A minibinder against an abasic site processing protein

The surface our binder covers is a stretch of beta strand, together with the loops, strands and helical turns around it. It belongs to an abasic site processing protein from Phenylobacterium, and the binder has 92 residues. The structures are predicted, and every effect on binding is judged from those models rather than measured.

The target sequence: MCNEYRFSQARDAISAQWAQLQIPVVWLDAAANRPPGEPIKPTDRATILRPADPASPRAGLAGLDLRWWMVPYFHKGSVKDWRSMCTNARFETVDTAPTFRGPYKARRCIVPLTSFIEYSKPPGWKKGQPKTRHEISWAGGDIRYFAGLWDRATPADMPEGLESFTSSPAPAAPMSSPSTTARRPC

The starting binder: MSLEEKIEKVIRKHGKNYKTKEDRLKLANDVKKAIKDNNFKVLSIAFRQYKNNKGKEYLVLKVRVKKGDKEKKREFPLDSKLKELKSVVEEI

Predicted structure:
Amino acid sequence: MCNEYRFSQARDAISAQWAQLQIPVVWLDAAANRPPGEPIKPTDRATILRPADPASPRAGLAGLDLRWWMVPYFHKGSVKDWRSMCTNARFETVDTAPTFRGPYKARRCIVPLTSFIEYSKPPGWKKGQPKTRHEISWAGGDIRYFAGLWDRATPADMPEGLESFTSSPAPAAPMSSPSTTARRPC
Amino acid sequence: MSLEEKIEKVIRKHGKNYKTKEDRLKLANDVKKAIKDNNFKVLSIAFRQYKNNKGKEYLVLKVRVKKGDKEKKREFPLDSKLKELKSVVEEI
Repeated sequence: MCNEYRFSQARDAISAQWAQLQIPVVWLDAAANRPPGEPIKPTDRATILRPADPASPRAGLAGLDLRWWMVPYFHKGSVKDWRSMCTNARFETVDTAPTFRGPYKARRCIVPLTSFIEYSKPPGWKKGQPKTRHEISWAGGDIRYFAGLWDRATPADMPEGLESFTSSPAPAAPMSSPSTTARRPC
Repeated sequence: MSLEEKIEKVIRKHGKNYKTKEDRLKLANDVKKAIKDNNFKVLSIAFRQYKNNKGKEYLVLKVRVKKGDKEKKREFPLDSKLKELKSVVEEI
């Protein structure tokens, strides 16, 4: 399972990419104060893009930072009380699981990245032994996009609301992409 | 009327309605329309927060547009008190 990725470009690079398809991006917030290229890990805020108008996804995108590890709308406890791992949705249940089915239907996004981290078991690996860490990237530091799902909750410790996301196995988002949407290996 | 004056008119129409994500999208949609109606292409719109020398925070709308081969960047104060600070609007 992929639980670490990087985005080593500025938001202006995202905007330039989409401008080639005449799809403007509206940035709703300031980017998180993160050193360039620092790893993004579960619970970090990270940039996503979603339709600015859900009824007209090709008319434009909205960009903002959401929390990675989705907290569904029905969760009423504190953020820390949501313990189900929601960093990546599984293909087998994404359209039926209570956590993911609403977002899968109506609240899709794309997640820009320049690399992701994958661990593999070397031959003869046994539990407790270290795995091999791989960083997978694209030529020239290209921006690619994973499919994602998002939700908005009102946790007990965040009455103002919390928007959060998970990666999704969906192969092609309904939104246009200037780069091919990368297939998530996990 | 210049593109800048048309965008300023849109901003005045929205008043203080730019605090929520929903209100920002509504403002941005009207700004996009003004840009397109004046034969520019919209590259991006960003809500940017700045801090002055005295630590006071203010919000600007940063607009990037294209006409032909030329790109333009313009910044518009959203706080009415900051509209008097022309130093926020800088040429590239």

The binder's first strand pairs with the target's, making backbone hydrogen bonds from I45 to target V25 and W27, and from F47 to W27. Its second helix lies over target V26, L28, A52 and L64. Each round mutates the template, meaning the best design so far, and is compared with it.

We begin with L43Y+F47Y, which is predicted to be strongly damaging. On the binder's first strand, Y43 settles against target S15 and A19, which leucine only grazed, and Y47 keeps the backbone bond to W27. But the binder shifts, and its V42 loses target P24. The added bulk may be responsible.

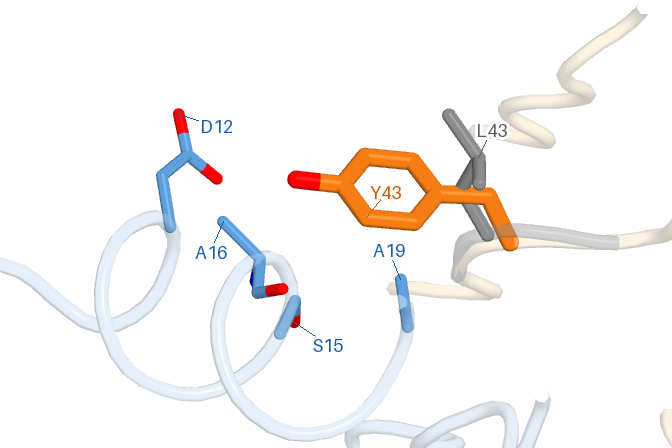
L43Y near target S15 and A19, with the old side chain gray, the new one orange and target residues blue, as in all the close-ups. The close-ups each come from a single predicted structure, whose polar contacts are dashed; only those that persist from model to model count as bonds in the text.

With L25D+A46G, computed binding falls sharply, and no reliable complex emerges. In the template, helix residue L25 rests against target L28 and A52, and strand residue A46 against target W27. Aspartate would bring charge to a greasy patch, while glycine would remove a methyl group and loosen the strand.

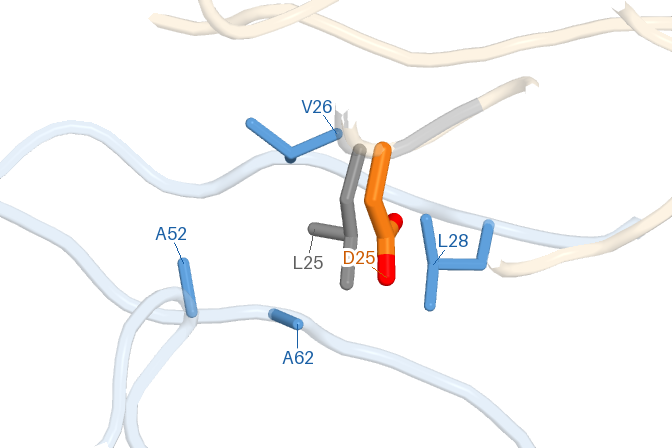
L25D, overlaid on the template's pose, near target L28 and A52.

Next, K21R+N29Q is predicted to strengthen binding. Both sit in the second helix. Lysine 21 touched target L28 and L64 and formed a salt bridge with E163. Arginine gives up L28 but keeps the other two, adding a salt bridge to target D29 and a hydrogen bond to the backbone of D65. Its broad guanidinium group can serve several partners at once, which plausibly explains the gain, though the mutations are not tested apart. Binder Q29 brushes target A52 and D53, where asparagine had no steady contact, and F47 now leans on target L28. This becomes the template.

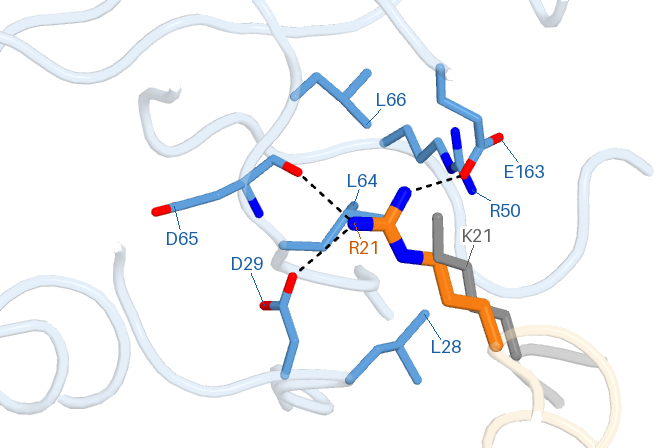
K21R among target D29, L64, D65 and E163.

R21E+S44K is predicted to be highly deleterious, and the binder cannot be placed with confidence. Glutamate would face target D29 and E163, probably turning attraction into repulsion. The strand serine only skimmed target S15 and V25, so the lysine's part is unclear.

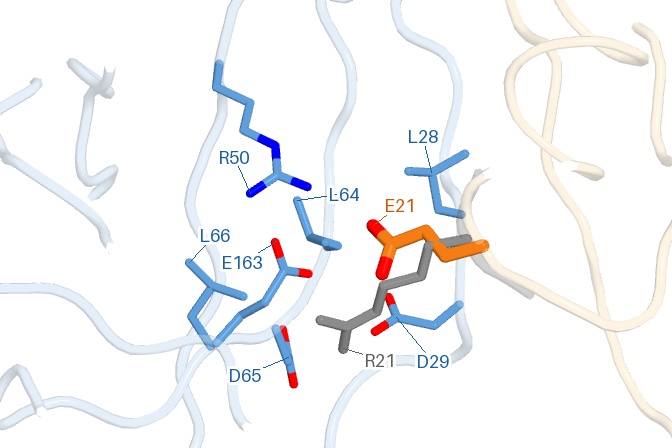
R21E, overlaid on the template's pose, near target D29 and E163.

For Q29T+F47L, computed binding drops steeply, again without a trustworthy model. Binder Q29 had only a light hold on target A52 and D53, and beta-branched threonine suits a helix less well. Leucine at 47 stays hydrophobic but may not reproduce the ring's fit against target L28.

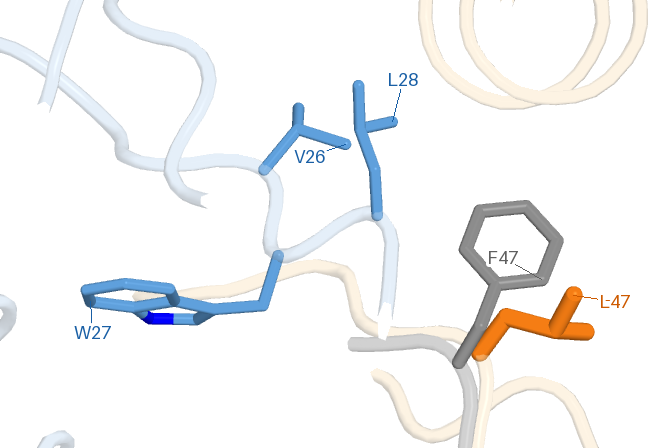
F47L, overlaid on the template's pose, beside target W27 and L28.

K41Q+F47L is predicted to weaken binding greatly, leaving the docking uncertain. Binder K41, on the first strand, hardly reached target Q22. Suspicion therefore falls on F47L, shared with the previous round, although it is never tried alone.

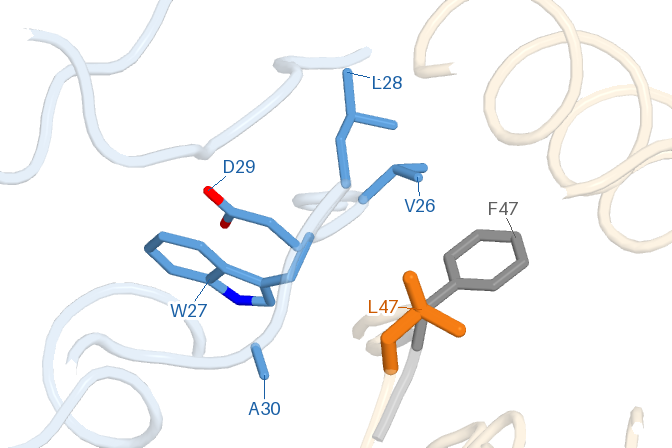
F47L beside target V26, W27 and L28.

Now R64K+L85H, which is predicted to be very damaging. Neither original residue has a steady target contact. K64, on the binder's second strand, just reaches target D12, while H85, in a loop, stays clear. Elsewhere, binder L25 loses target A52. These small changes do not explain so large a fall.

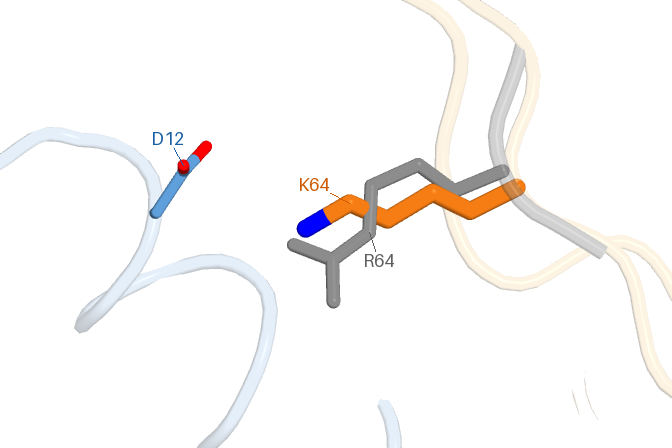
R64K near target D12.

With A28Y+A46R, computed binding goes far down, and no dependable arrangement is found. The binder's helix A28 sat against target V26, and its strand A46 against target W27. Alanine lets a backbone come close, so much larger side chains probably crowd the interface.

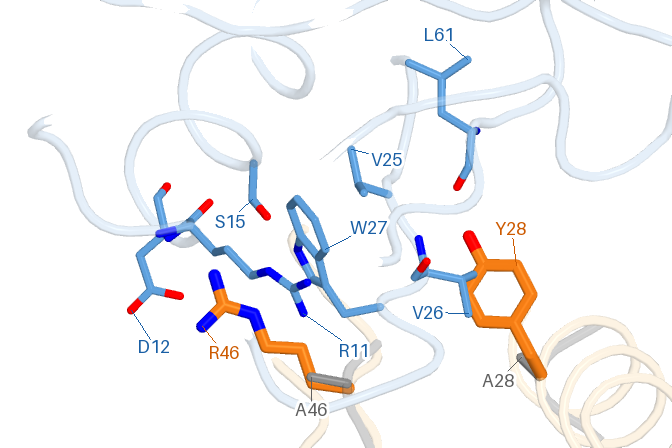
A28Y+A46R, overlaid on the template's pose, near target V26 and W27.

R24Y+F47E is predicted to be severely deleterious and yields no convincing complex. Both original residues touched target L28, and binder R24, in the helix, also hydrogen-bonded to its backbone. Tyrosine may be unable to reproduce that bond, and glutamate is a poor partner for a leucine.

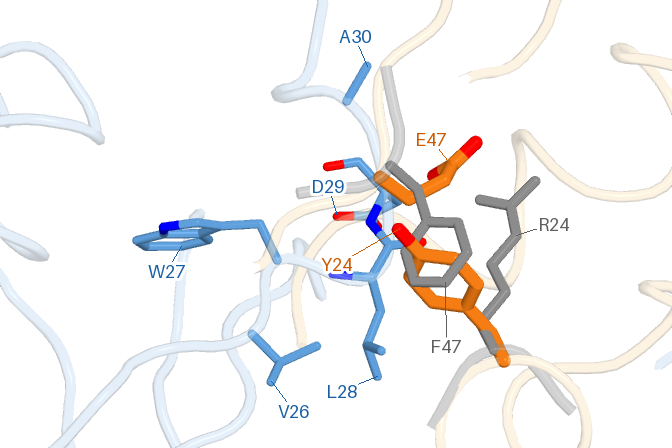
R24Y+F47E, overlaid on the template's pose, around target L28.

L43A+F47Q is predicted to weaken binding substantially, and the binder's placement is again unresolved. Alanine would shorten a side chain that lightly touched target A19, P24 and V25. Glutamine would put a polar group where phenylalanine met target L28. Every replacement of F47 has now accompanied a large predicted loss, even tyrosine, suggesting a preference for the plain ring.

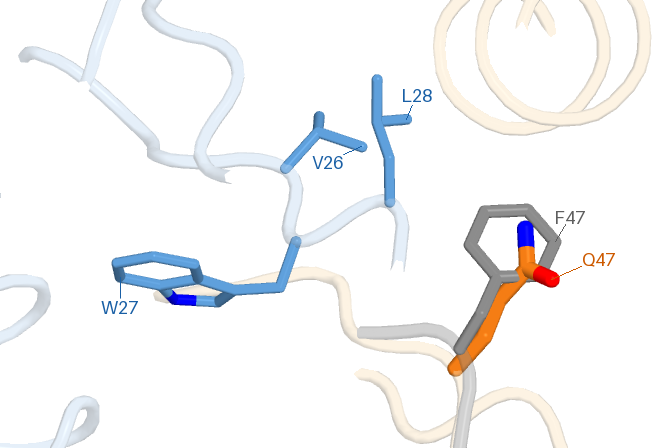
F47Q, overlaid on the template's pose, beside target W27 and L28.

For V42L+R64E, computed binding goes down, though less steeply. Binder L42 meets target P24 as valine did, and E64 has no steady partner. Binder R21 even gains target L28, and K32 bonds to the backbone of target A59, so the contacts do not account for the decline. Leucine's lower strand propensity, or an acid near target D12, might contribute.

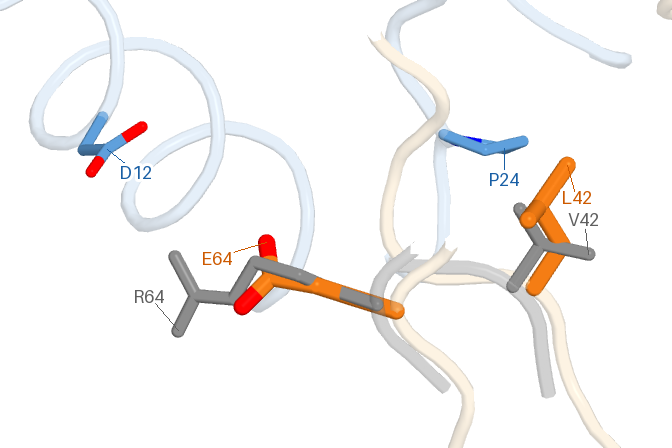
V42L+R64E with target P24 and D12.

A46S+R64K is predicted to be markedly damaging. Binder S46 still lies against target W27, and K64 again grazes target D12. A hydroxyl may suit the tryptophan contact less well than a bare methyl group, but R64K also featured in an earlier loss, and the contacts cannot settle the matter.

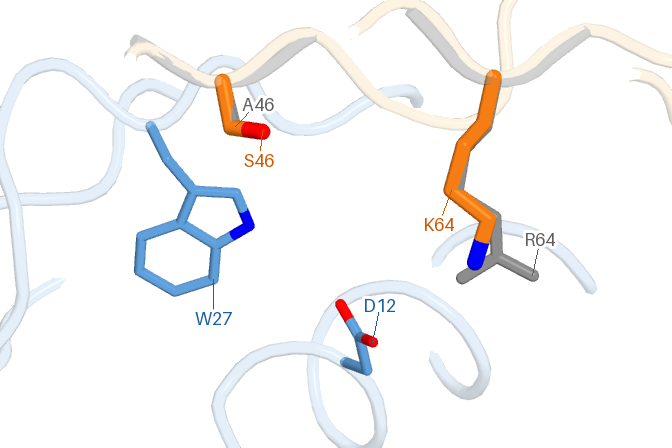
A46S+R64K with target W27 and D12.

With V42M+R64K, computed binding falls a long way, and the model offers no credible docking. Flexible methionine replaces the compact valine that met target P24. Both longer residues at 42 have fared poorly, but each came with the loss of binder R64, so the causes remain entangled.

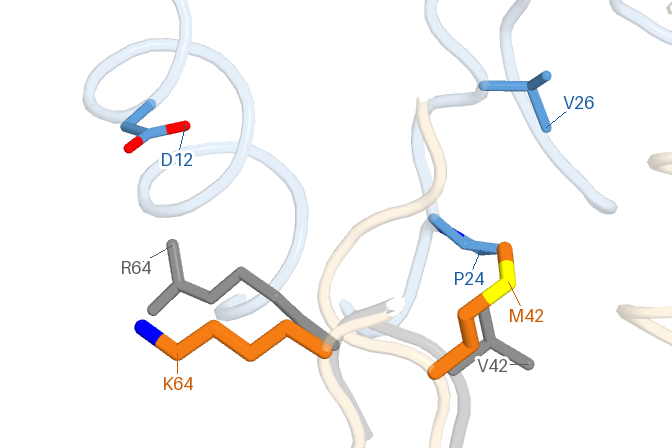
V42M+R64K, overlaid on the template's pose, with target P24 and D12.

R21H+K41A is predicted to be neutral. Histidine gives up the salt bridges and the bond to target D65, but it touches target L28 and L64 and hydrogen-bonds to E163. Binder A41 loses the faint contact with target Q22. A full positive charge at 21 thus seems dispensable if the side chain can still donate a hydrogen bond and cover the leucines. The template stays as it is.

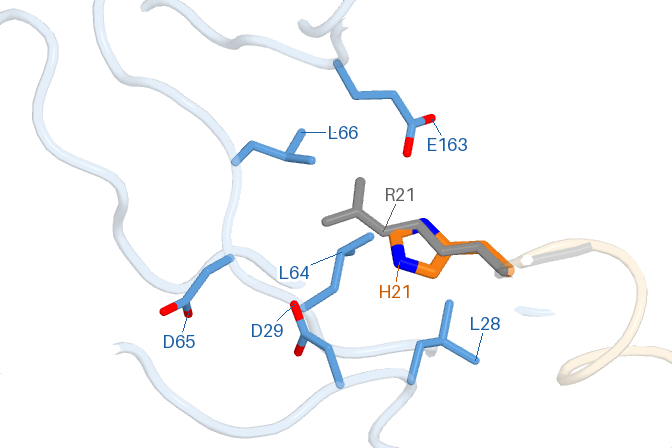
R21H among target L28, L64 and E163.

K32M+K36R is predicted to be beneficial. Both lie further along the second helix. Methionine keeps the lysine's contact with target V26, offering that hydrophobic residue an uncharged partner. R36 hydrogen-bonds to the backbone of target A59, where lysine had no steady contact, and binder Q29 gains a bond to the backbone of target A52. Either mutation could be responsible, and both are kept.

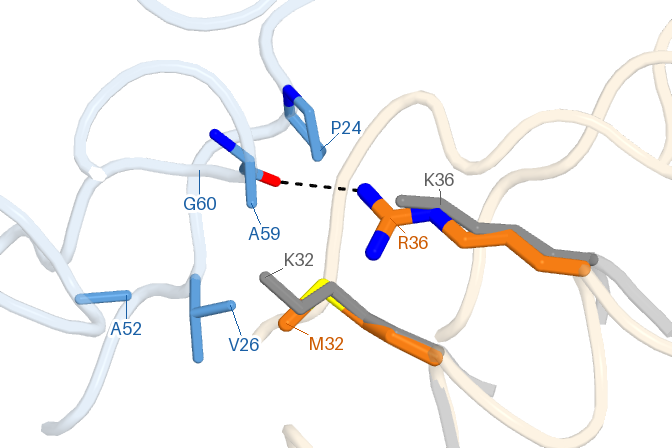
K32M+K36R near target V26 and A59.

That design is the best overall. It carries K21R+N29Q+K32M+K36R, all in one helix, and is predicted to bind better than the start, with a confidently modelled interface. In this model, the unchanged binder R64 also forms a salt bridge with target D12.

The final sequence: MSLEEKIEKVIRKHGKNYKTREDRLKLAQDVMKAIRDNNFKVLSIAFRQYKNNKGKEYLVLKVRVKKGDKEKKREFPLDSKLKELKSVVEEI

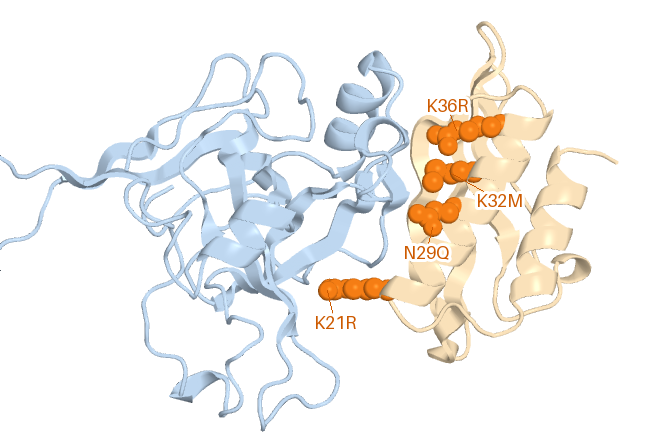
The final complex, with the target pale blue, the binder pale orange and the side chains that differ from the start as orange spheres.

So what does this target want? Since the mutations came in pairs, preferences at single positions are inferences. The predictions favor a binder strand paired with target V25 and W27 through I45 and F47, with phenylalanine at 47, alanine at 46 against the tryptophan, and valine at 42 against target P24. On the binder's helix, they favor hydrophobic L25, small A28 and M32 over target L28, A52 and V26.

Around that core, they favor long hydrogen-bond donors: arginine at 21, or histidine as a tolerated alternative, facing target E163, and R24, Q29 and R36 reaching the target's backbone. Arginine at 64, near target D12, appears worth keeping. The predictions argue against acids at binder positions 21, 25 and 47, bulk at 28 and 46, and changes to the pairing strand's contact residues, where even conservative substitutions accompany losses in computed binding.